The target is an ArnR1-like winged helix-turn-helix domain-containing protein from Nitrosopumilales.

Target sequence: MKFVGSFMAKAQYRSKMAQMHEILAIISYEGQYGTNVSNIAHKANLSHHTVIESCKQLVESGLVEQHVDKRNRIFQMTDKGRMFFKEMDRFQNLVCSLNLKY

Starting nanobody (VHH), numbered sequentially along the chain: QVQLVESGGGLVQAGGSLRLSCTASGYVAGIVIMAWYRQAPGKERELVAAINAVGLTEYADSVKGRFTISRDNTKNTVSLQMDSLKPEDTAVYYCNAIRKFLYRQTIENFWGQGTQVTVSS

The two are predicted to dock like this:
């Protein structure tokens, strides 16, 4: 079976978990400097409204924290968030490799 | 955004063995496939072996039974054990990683700089 070629041809359906995975991946990658709503929205191809709602939920859950830096609202991963994201990334990669609709 | 660092290439006599290793660093979220390709002078780059996140593997017919791909997802490392090497295996070997996020449909490929494998007769 040539899963490399098949993998490239398939379309994926949206899910809130897959959306959260990409948002957290962006926040995790930005590291100690963090990132803002506009950068997340751009990189994830999401509306500002959706990103704001997601970040609010992530802050309330303790996975992300927010700070004001140079008049920007900056989001950074917490230690709890880093632990959670590691498991989320592993799970999403397994789902993708099994070609499961989600 | 993803850096791939290869090691383990070199010169070996026919019948010998080499082990290639490649580690991904940087923005490594969503890496679902890691693979080895090779390119000999005057030939097109070809897939040698690939492995996905659940451990499913694929091999070129020319290397089946001689090469073994393995992956450590916690360290983002892929290895290629090459046994019973032949002069025909002489090529530059490239590490490849494929990222796919389930939400977006974009697929990203990342390539290493390549490592030379030379098998003398």
């Amino acid at each position: 079976m040539k899963f490399v070629g098949s993998f490239m041809a398939k379309a994926q359906y949206r899910s809130k978990m897959a959306q959260m995975h990409e948002i957290l991946a962006i926040i995790s990658y930005e590291g100690q400097y963090g990132t803002n709503v506009s950068n997340i929205a751009h990189k994830a191809n999401l509306s500002h409204h959706t990103v704001i709602e997601s970040c609010k939920q992530l802050v309330e859950s303790g996975l992300v924290e927010q700070h004001v830096d140079k008049r920007n609202r900056i989001f950074q991963m917490t230690d709890k968030g880093r632990m959670f994201f590691k498991e989320m990334d592993r799970f999403q990669n397994l789902v993708c490799s099994l070609n499961l609709k989600y | 955004q993803v850096q791939l660092v290869e090691s383990g290439g070199g010169l070996v006599q026919a019948g010998g063995s080499l082990r290639l290793s490649c580690t991904a660093s940087g923005y490594v979220a969503g890496i679902v496939i890691m693979a080895w390709y090779r390119q000999a002078p005057g030939k097109e780059r070809e897939l040698v072996a690939a492995i996905n996140a659940v451990g499913l593997t694929e091999y070129a017919d020319s290397v089946k039974g001689r090469f073994t791909i393995s992956r450590d997802n916690t360290k983002n490392t892929v290895s290629l054990q090459m046994d019973s090497l032949k002069p025909e295996d002489t090529a530059v070997y490239y590490c490849n990683a494929i990222r796919k996020f389930l939400y977006r449909q974009t697929i990203e490929n990342f390539w290493g700089q390549g490592t030379q494998v030379t098998v003398s007769s």

All structures and outcomes described here are computed rather than measured, and real binding may differ.

G30A+Y103F, applied to the starting binder, is predicted to yield a tighter binder. In CDR1, Ala30 keeps the backbone hydrogen bond to target Asp89. In CDR3, Phe103 lies against target Arg14, Ala18, Gln19 and Leu46 as the tyrosine does, and adds a backbone hydrogen bond to target Gln12. The hydroxyl appears dispensable, and alanine may stiffen CDR1, but their effects cannot be separated. This variant becomes the running best.

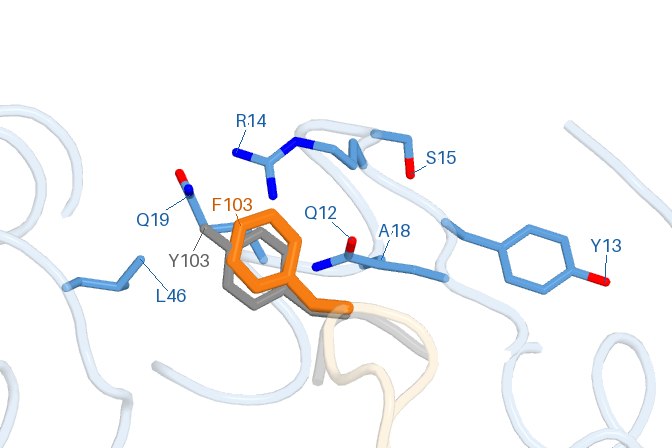
Y103F beside target Gln12, Arg14, Ala18, Gln19 and Leu46, with the old side chain gray, the new one orange and target residues blue. Throughout, dashed lines are the polar contacts of just the one model drawn; some don't hold up in repeat predictions, and the text doesn't count them.

Predicted binding after I33M+A50Y is worse than that of the running best. Binder Ile33 in CDR1 and Ala50 in CDR2 both rest on target Phe3, and the isoleucine also reaches target Phe7. Neither replacement holds a lasting contact, and the binder shifts position, suggesting that there is little room for longer side chains beside these rings. Neither mutation is kept.

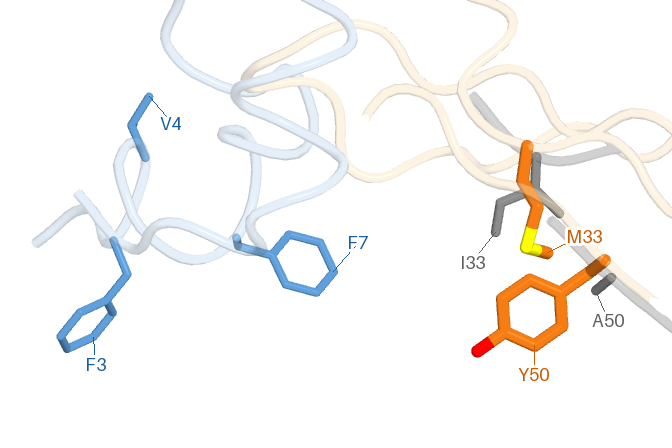
I33M+A50Y with target Phe3, Val4 and Phe7.

G26P+V54I, compared with the running best, produces far looser modelled binding and is discarded. Beforehand, Gly26 in CDR1 only grazes target Tyr29, while Val54 in CDR2 nestles against target Leu94, Ser97 and Leu98. The variant cannot be placed reliably, so its contacts are unknown. Proline may distort CDR1, or isoleucine may crowd the target helix.

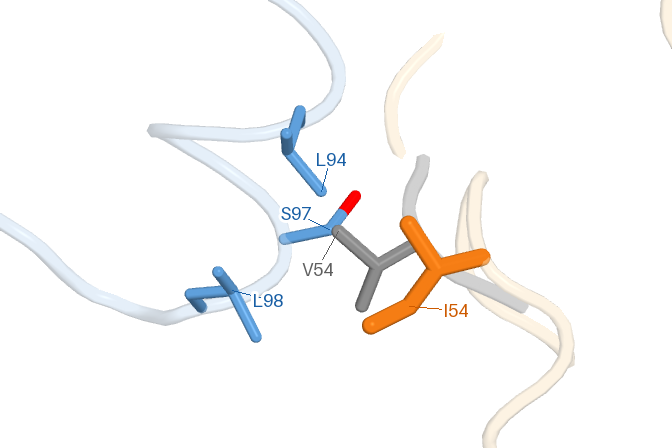
V54I with target Leu94, Ser97 and Leu98.

For I31V+F103H+Q105R, the predicted binding outlook is positive. Binder His103 gives up the phenylalanine's contact with target Arg14 but keeps the others and adds a hydrogen bond to target Glu22, plausibly a better match for a partly polar site. Also in CDR3, Arg105 retains the glutamine's hydrogen bond to target Gln12 and extends to target Lys10. Binder position 31 remains at the fringe of target Asn93. All three mutations are carried forward, with no way to credit one alone.

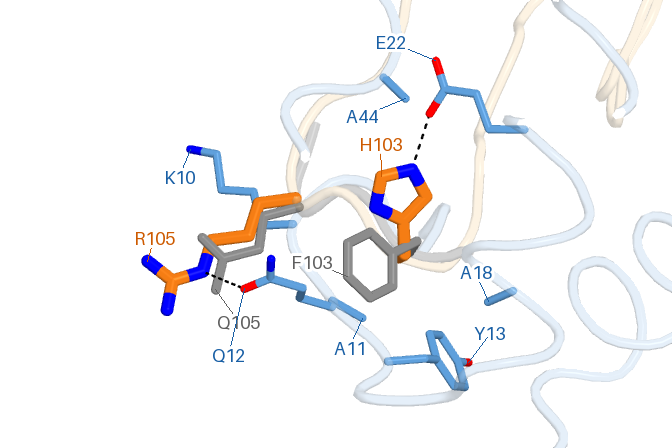
F103H+Q105R with target Lys10, Gln12, Ala18 and Glu22.

Variant V31D+R105N+T106H is predicted to be strongly affinity-lowering and is dropped. Binder Val31 and Thr106 merely brush target Asn93 and Ala9, respectively, whereas binder Arg105 engages target Lys10 and Gln12. No dependable complex emerges after mutation. Asparagine may be too short to reach that target loop, although the other mutations could also be responsible.

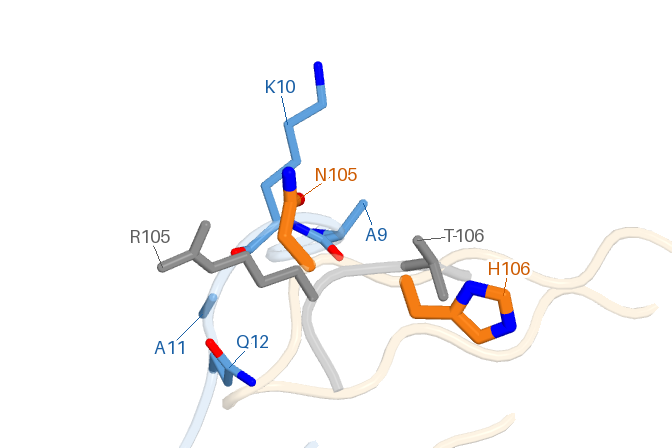
R105N+T106H, overlaid on the earlier design's pose, with target Ala9, Lys10, Ala11 and Gln12.

The modelled interface after I51V+A53S is plausibly about as stable as before. In CDR2, Ser53 hydrogen-bonds to the backbone of target Asn93, a residue that alanine simply leans on, and still bonds to target Ser97. However, binder Val54 loses contact with target Ser97 and Leu98, so lost packing may offset the polar gain. Binder position 51 stays marginal to target Phe3. The running best is unchanged.

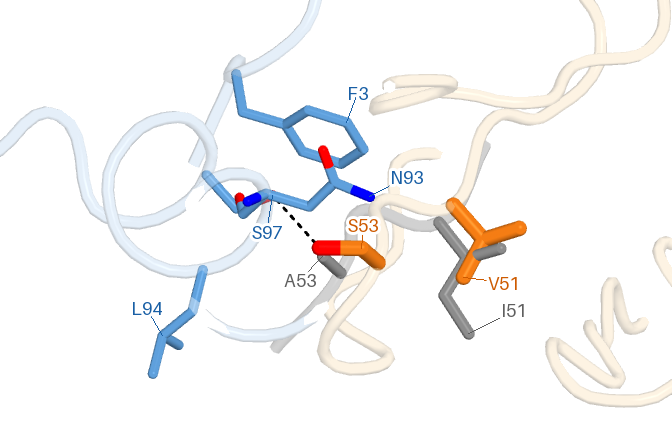
I51V+A53S with target Phe3, Asn93, Leu94 and Ser97.

A53L+V54G+R104W is expected to yield a far looser binder. In the running best, binder Ala53 and Val54 fit against the target helix spanning Asn93 to Leu98. Arg104 in CDR3 forms a salt bridge with target Glu22 and a hydrogen bond to the backbone of target Lys43. The variant has no trustworthy placement and is rejected. Tryptophan cannot supply the charge, and the CDR2 mutations probably spoil the fit to the helix.

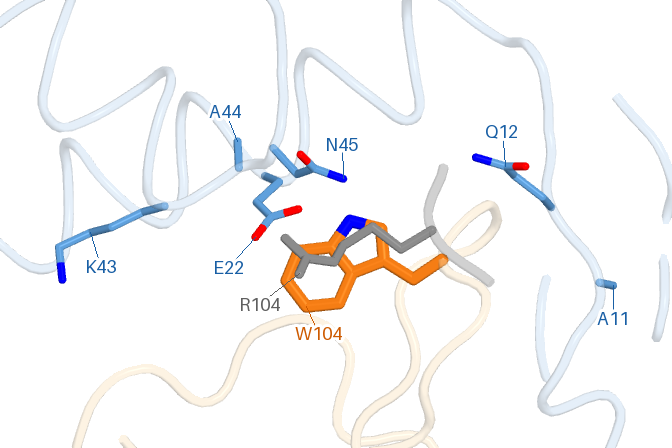
R104W, overlaid on the earlier design's pose, with target Glu22, Lys43 and Ala44.

Computed binding after L102F+R105G is far worse than that of the running best. In CDR3, Phe102 preserves the leucine's backbone pairing with target Tyr13 and its contacts with target Val95 and Cys96, but no longer packs against target Tyr13 or Tyr102. Binder Gly105 loses the arginine's hold on target Lys10 and Gln12. A flat ring may fit less well than leucine, and glycine may slacken the loop. Both mutations are set aside.

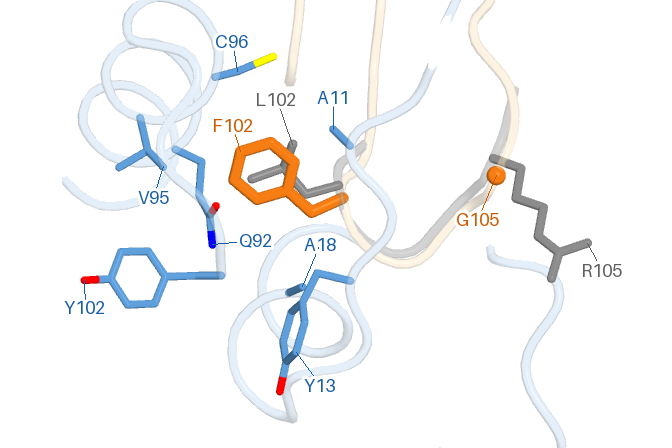
L102F+R105G with target Tyr13, Val95, Cys96 and Tyr102.

Y59P+F101Y produces looser predicted binding than the running best and is not adopted. Tyr101 in CDR3 meets target His21, Glu22 and Ala25 just as phenylalanine does, while Pro59 in CDR2 loses a faint contact with target Met1. Elsewhere, binder Leu47 and Ile107 part from target Val4 and Ala9, respectively. These small differences do not clearly explain the result.

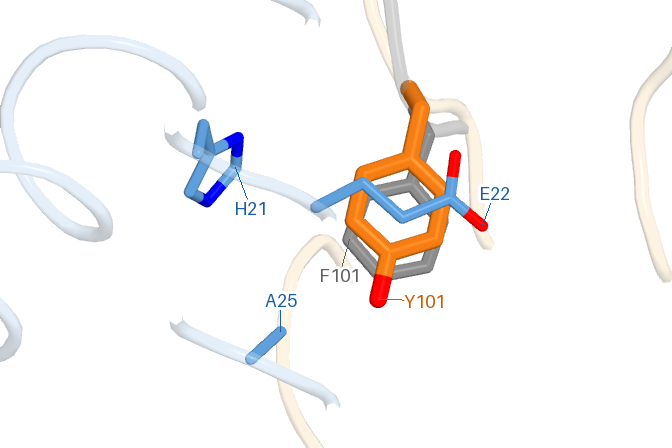
F101Y with target His21, Glu22 and Ala25.

For G26R+V31A+L56F, the computed binding outlook is strongly negative. Binder Gly26 and Val31 lie at the edge of the interface, and Leu56 in CDR2 sits against target Phe3. The variant's position is too uncertain to reveal new contacts, so crowding by the larger ring is only one possible cause. The running best stands.

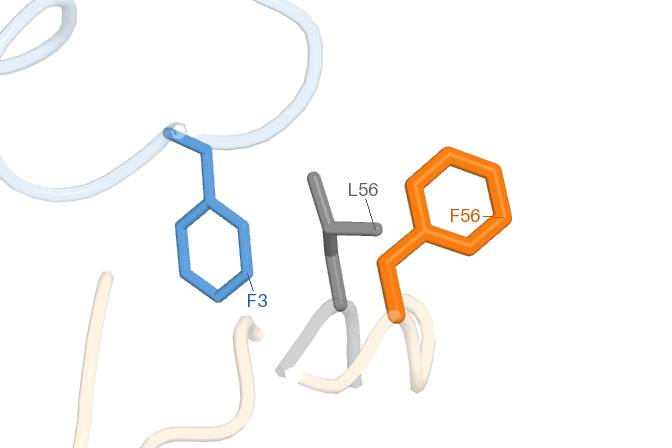
L56F with target Phe3.

Variant H103L+R105Y is classed by the prediction as strongly affinity-lowering and is discarded. Leucine cannot reproduce the side-chain hydrogen bond from binder His103 to target Glu22, and tyrosine replaces the flexible arginine that lies along target Lys10 and Gln12. Disruption of these polar contacts is a reasonable inference, but there is no reliable complex to confirm it.

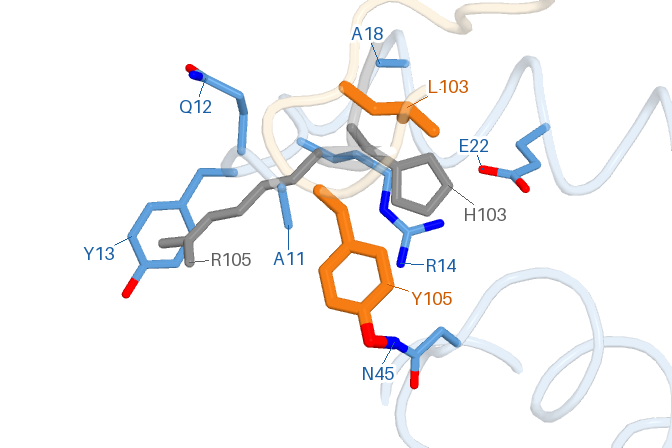
H103L+R105Y with target Gln12, Tyr13, Ala18 and Glu22.

The interface after F101I+L102P+I107Y is expected to be far less stable. The mutations replace binder Phe101 on the target helix around Glu22, binder Leu102 beside target Tyr13, and binder Ile107 against target Phe7 and Ala9. No convincing arrangement results. Proline lacks an amide hydrogen and restricts the backbone, so it may break the pairing with target Tyr13. None of the mutations is retained.

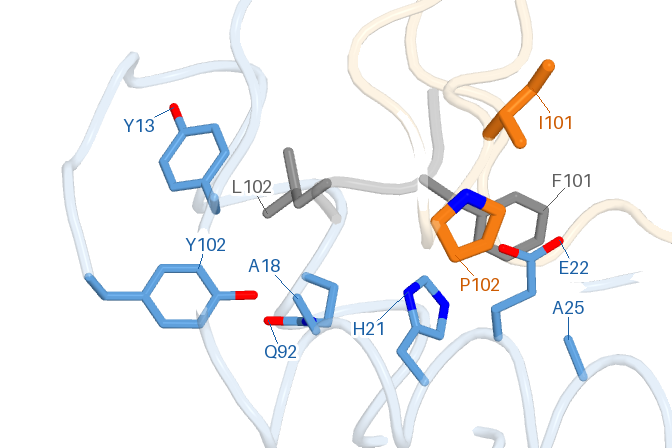
F101I+L102P, overlaid on the earlier design's pose, with target Tyr13, His21, Glu22 and Ala25.

H103F+T106L+I107F, applied to the running best, yields a far looser binder in the prediction and is dropped. Its placement is unresolved. Phenylalanine at binder position 103 cannot bond to target Glu22, yet it is tolerated in an earlier running best. The added bulk at binder positions 106 and 107, near target Phe7 and Ala9, may therefore contribute.

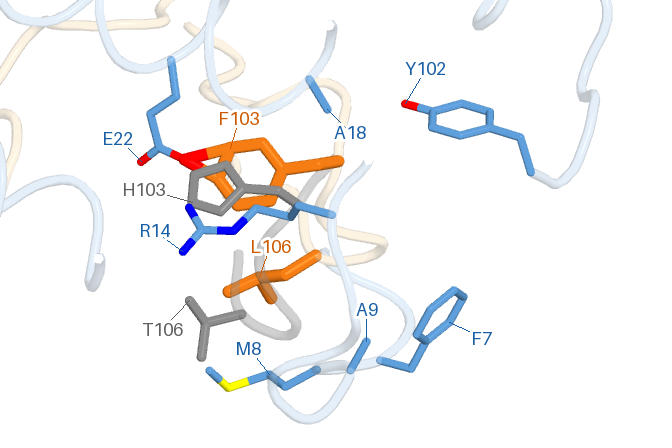
H103F+T106L with target Phe7, Ala9, Ala18 and Glu22.

Predicted binding after V31I+I33V is better than that of the running best. Binder Val33 keeps the isoleucine's contacts with target Phe3 and Phe7 and adds target Met8, while the restored binder Ile31 still only skims target Asn93. Binder Leu47 and Ala50 gain contacts with target Phe3 and Phe7, respectively, and binder Val32 trades target Phe7 and Asn93 for Ser97. The smaller valine may let the target's N-terminal segment settle closer, although its effect is not isolated. Both mutations are carried forward.

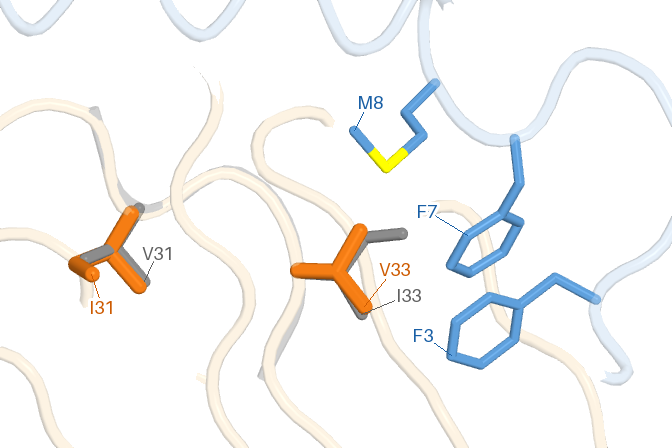
V31I+I33V with target Phe3, Phe7 and Met8.

Y27W+R104G+R105E produces far looser computed binding than the running best and is rejected. In CDR1, Trp27 keeps the tyrosine's contacts with target Ala25 and Tyr29, reaches target Ile26 and bonds to the backbone of target Ala25. Binder Gly104 and Glu105, however, disengage, removing the salt bridge to target Glu22 and the contacts with target Lys43, Ala44 and Gln12. Binder Lys100 also releases target Lys10 and Ala11. The CDR3 losses apparently outweigh any CDR1 gain.

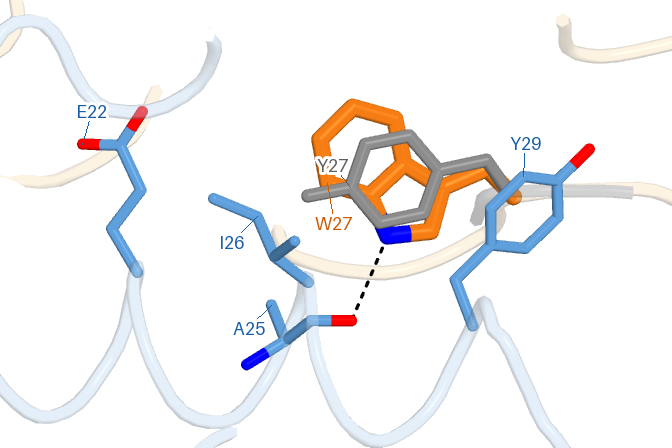
Y27W with target Glu22, Ala25, Ile26 and Tyr29.

For A30G+R105G, the modelled binding outlook is negative. Binder Gly30 maintains the backbone hydrogen bond to target Asp89, but binder Gly105 scarcely reaches target Gln12, where the arginine rests. Binder Val33 and Leu47 also lose target Met8 and Phe3, respectively. The glycines may make both loops more costly to order on binding. Neither is kept.

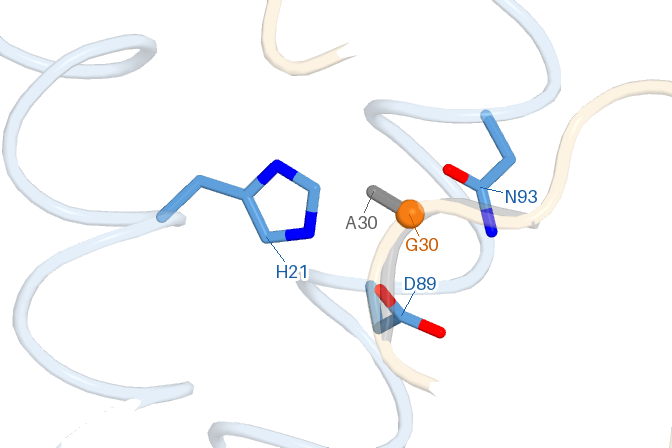
A30G with target His21, Asp89 and Asn93.

Variant V54N+H103Y is computed to be strongly affinity-lowering and is not adopted. Binder Asn54 still touches target Leu94 but loses the valine's contacts with target Ser97 and Leu98. Binder Tyr103 picks up target Arg14 while forfeiting the histidine's hydrogen bonds to target Glu22 and the backbone of target Ala44. A polar amide probably suits the leucine-rich patch poorly, and tyrosine seems unable to place its polar group where histidine does.

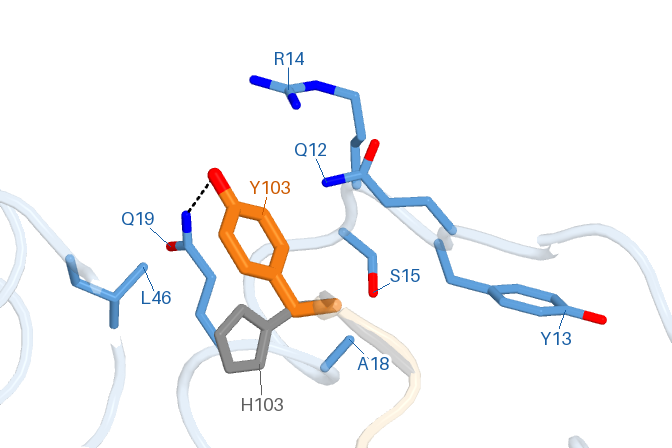
H103Y with target Gln12, Arg14, Ala18, Gln19 and Leu46.

The best design overall comes from the V31I+I33V variant. It differs from the start by G30A+I33V+Y103H+Q105R and is predicted to bind far better, with a confidently modelled interface.

Final sequence: QVQLVESGGGLVQAGGSLRLSCTASGYVAAIVVMAWYRQAPGKERELVAAINAVGLTEYADSVKGRFTISRDNTKNTVSLQMDSLKPEDTAVYYCNAIRKFLHRRTIENFWGQGTQVTVSS

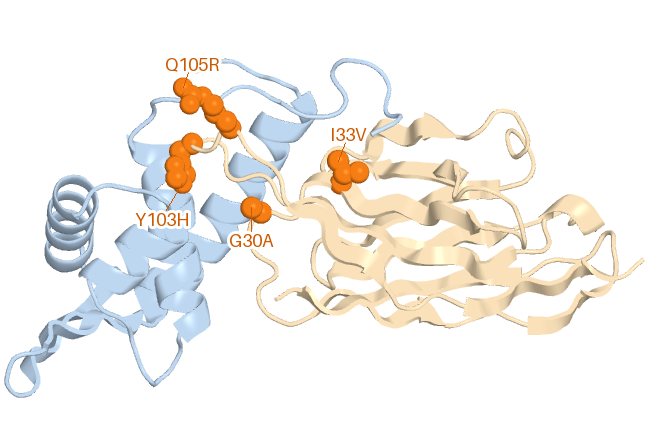
The final complex, with the target pale blue, the binder pale orange and side chains that differ from the start as orange spheres.

The predictions favor a binder whose CDR3 combines close packing with well-placed polar groups. Binder Phe101 lays a ring on target His21, Glu22 and Ala25, and aliphatic binder Leu102 pairs with the backbone of target Tyr13 while touching target Val95 and Cys96. Target Glu22 is met by a compact hydrogen-bonding ring, binder His103, and a positive charge, binder Arg104. The long, basic binder residues Lys100 and Arg105 follow the target loop from Met8 to Gln12.

Elsewhere, the predictions favor small nonpolar side chains: binder Val33 and Ala50 against target Phe3 and Phe7, binder Ala30 near target Asp89, and binder Ala53 and Val54 on the target helix around Ser97, with serine tolerated at binder position 53. They disfavor variants that add bulk at these snug sites, put proline or glycine into the binding loops, make binder position 54 polar, or remove the polar side chains at binder positions 103 to 105. Because every variant combines mutations, each single-position preference remains an inference.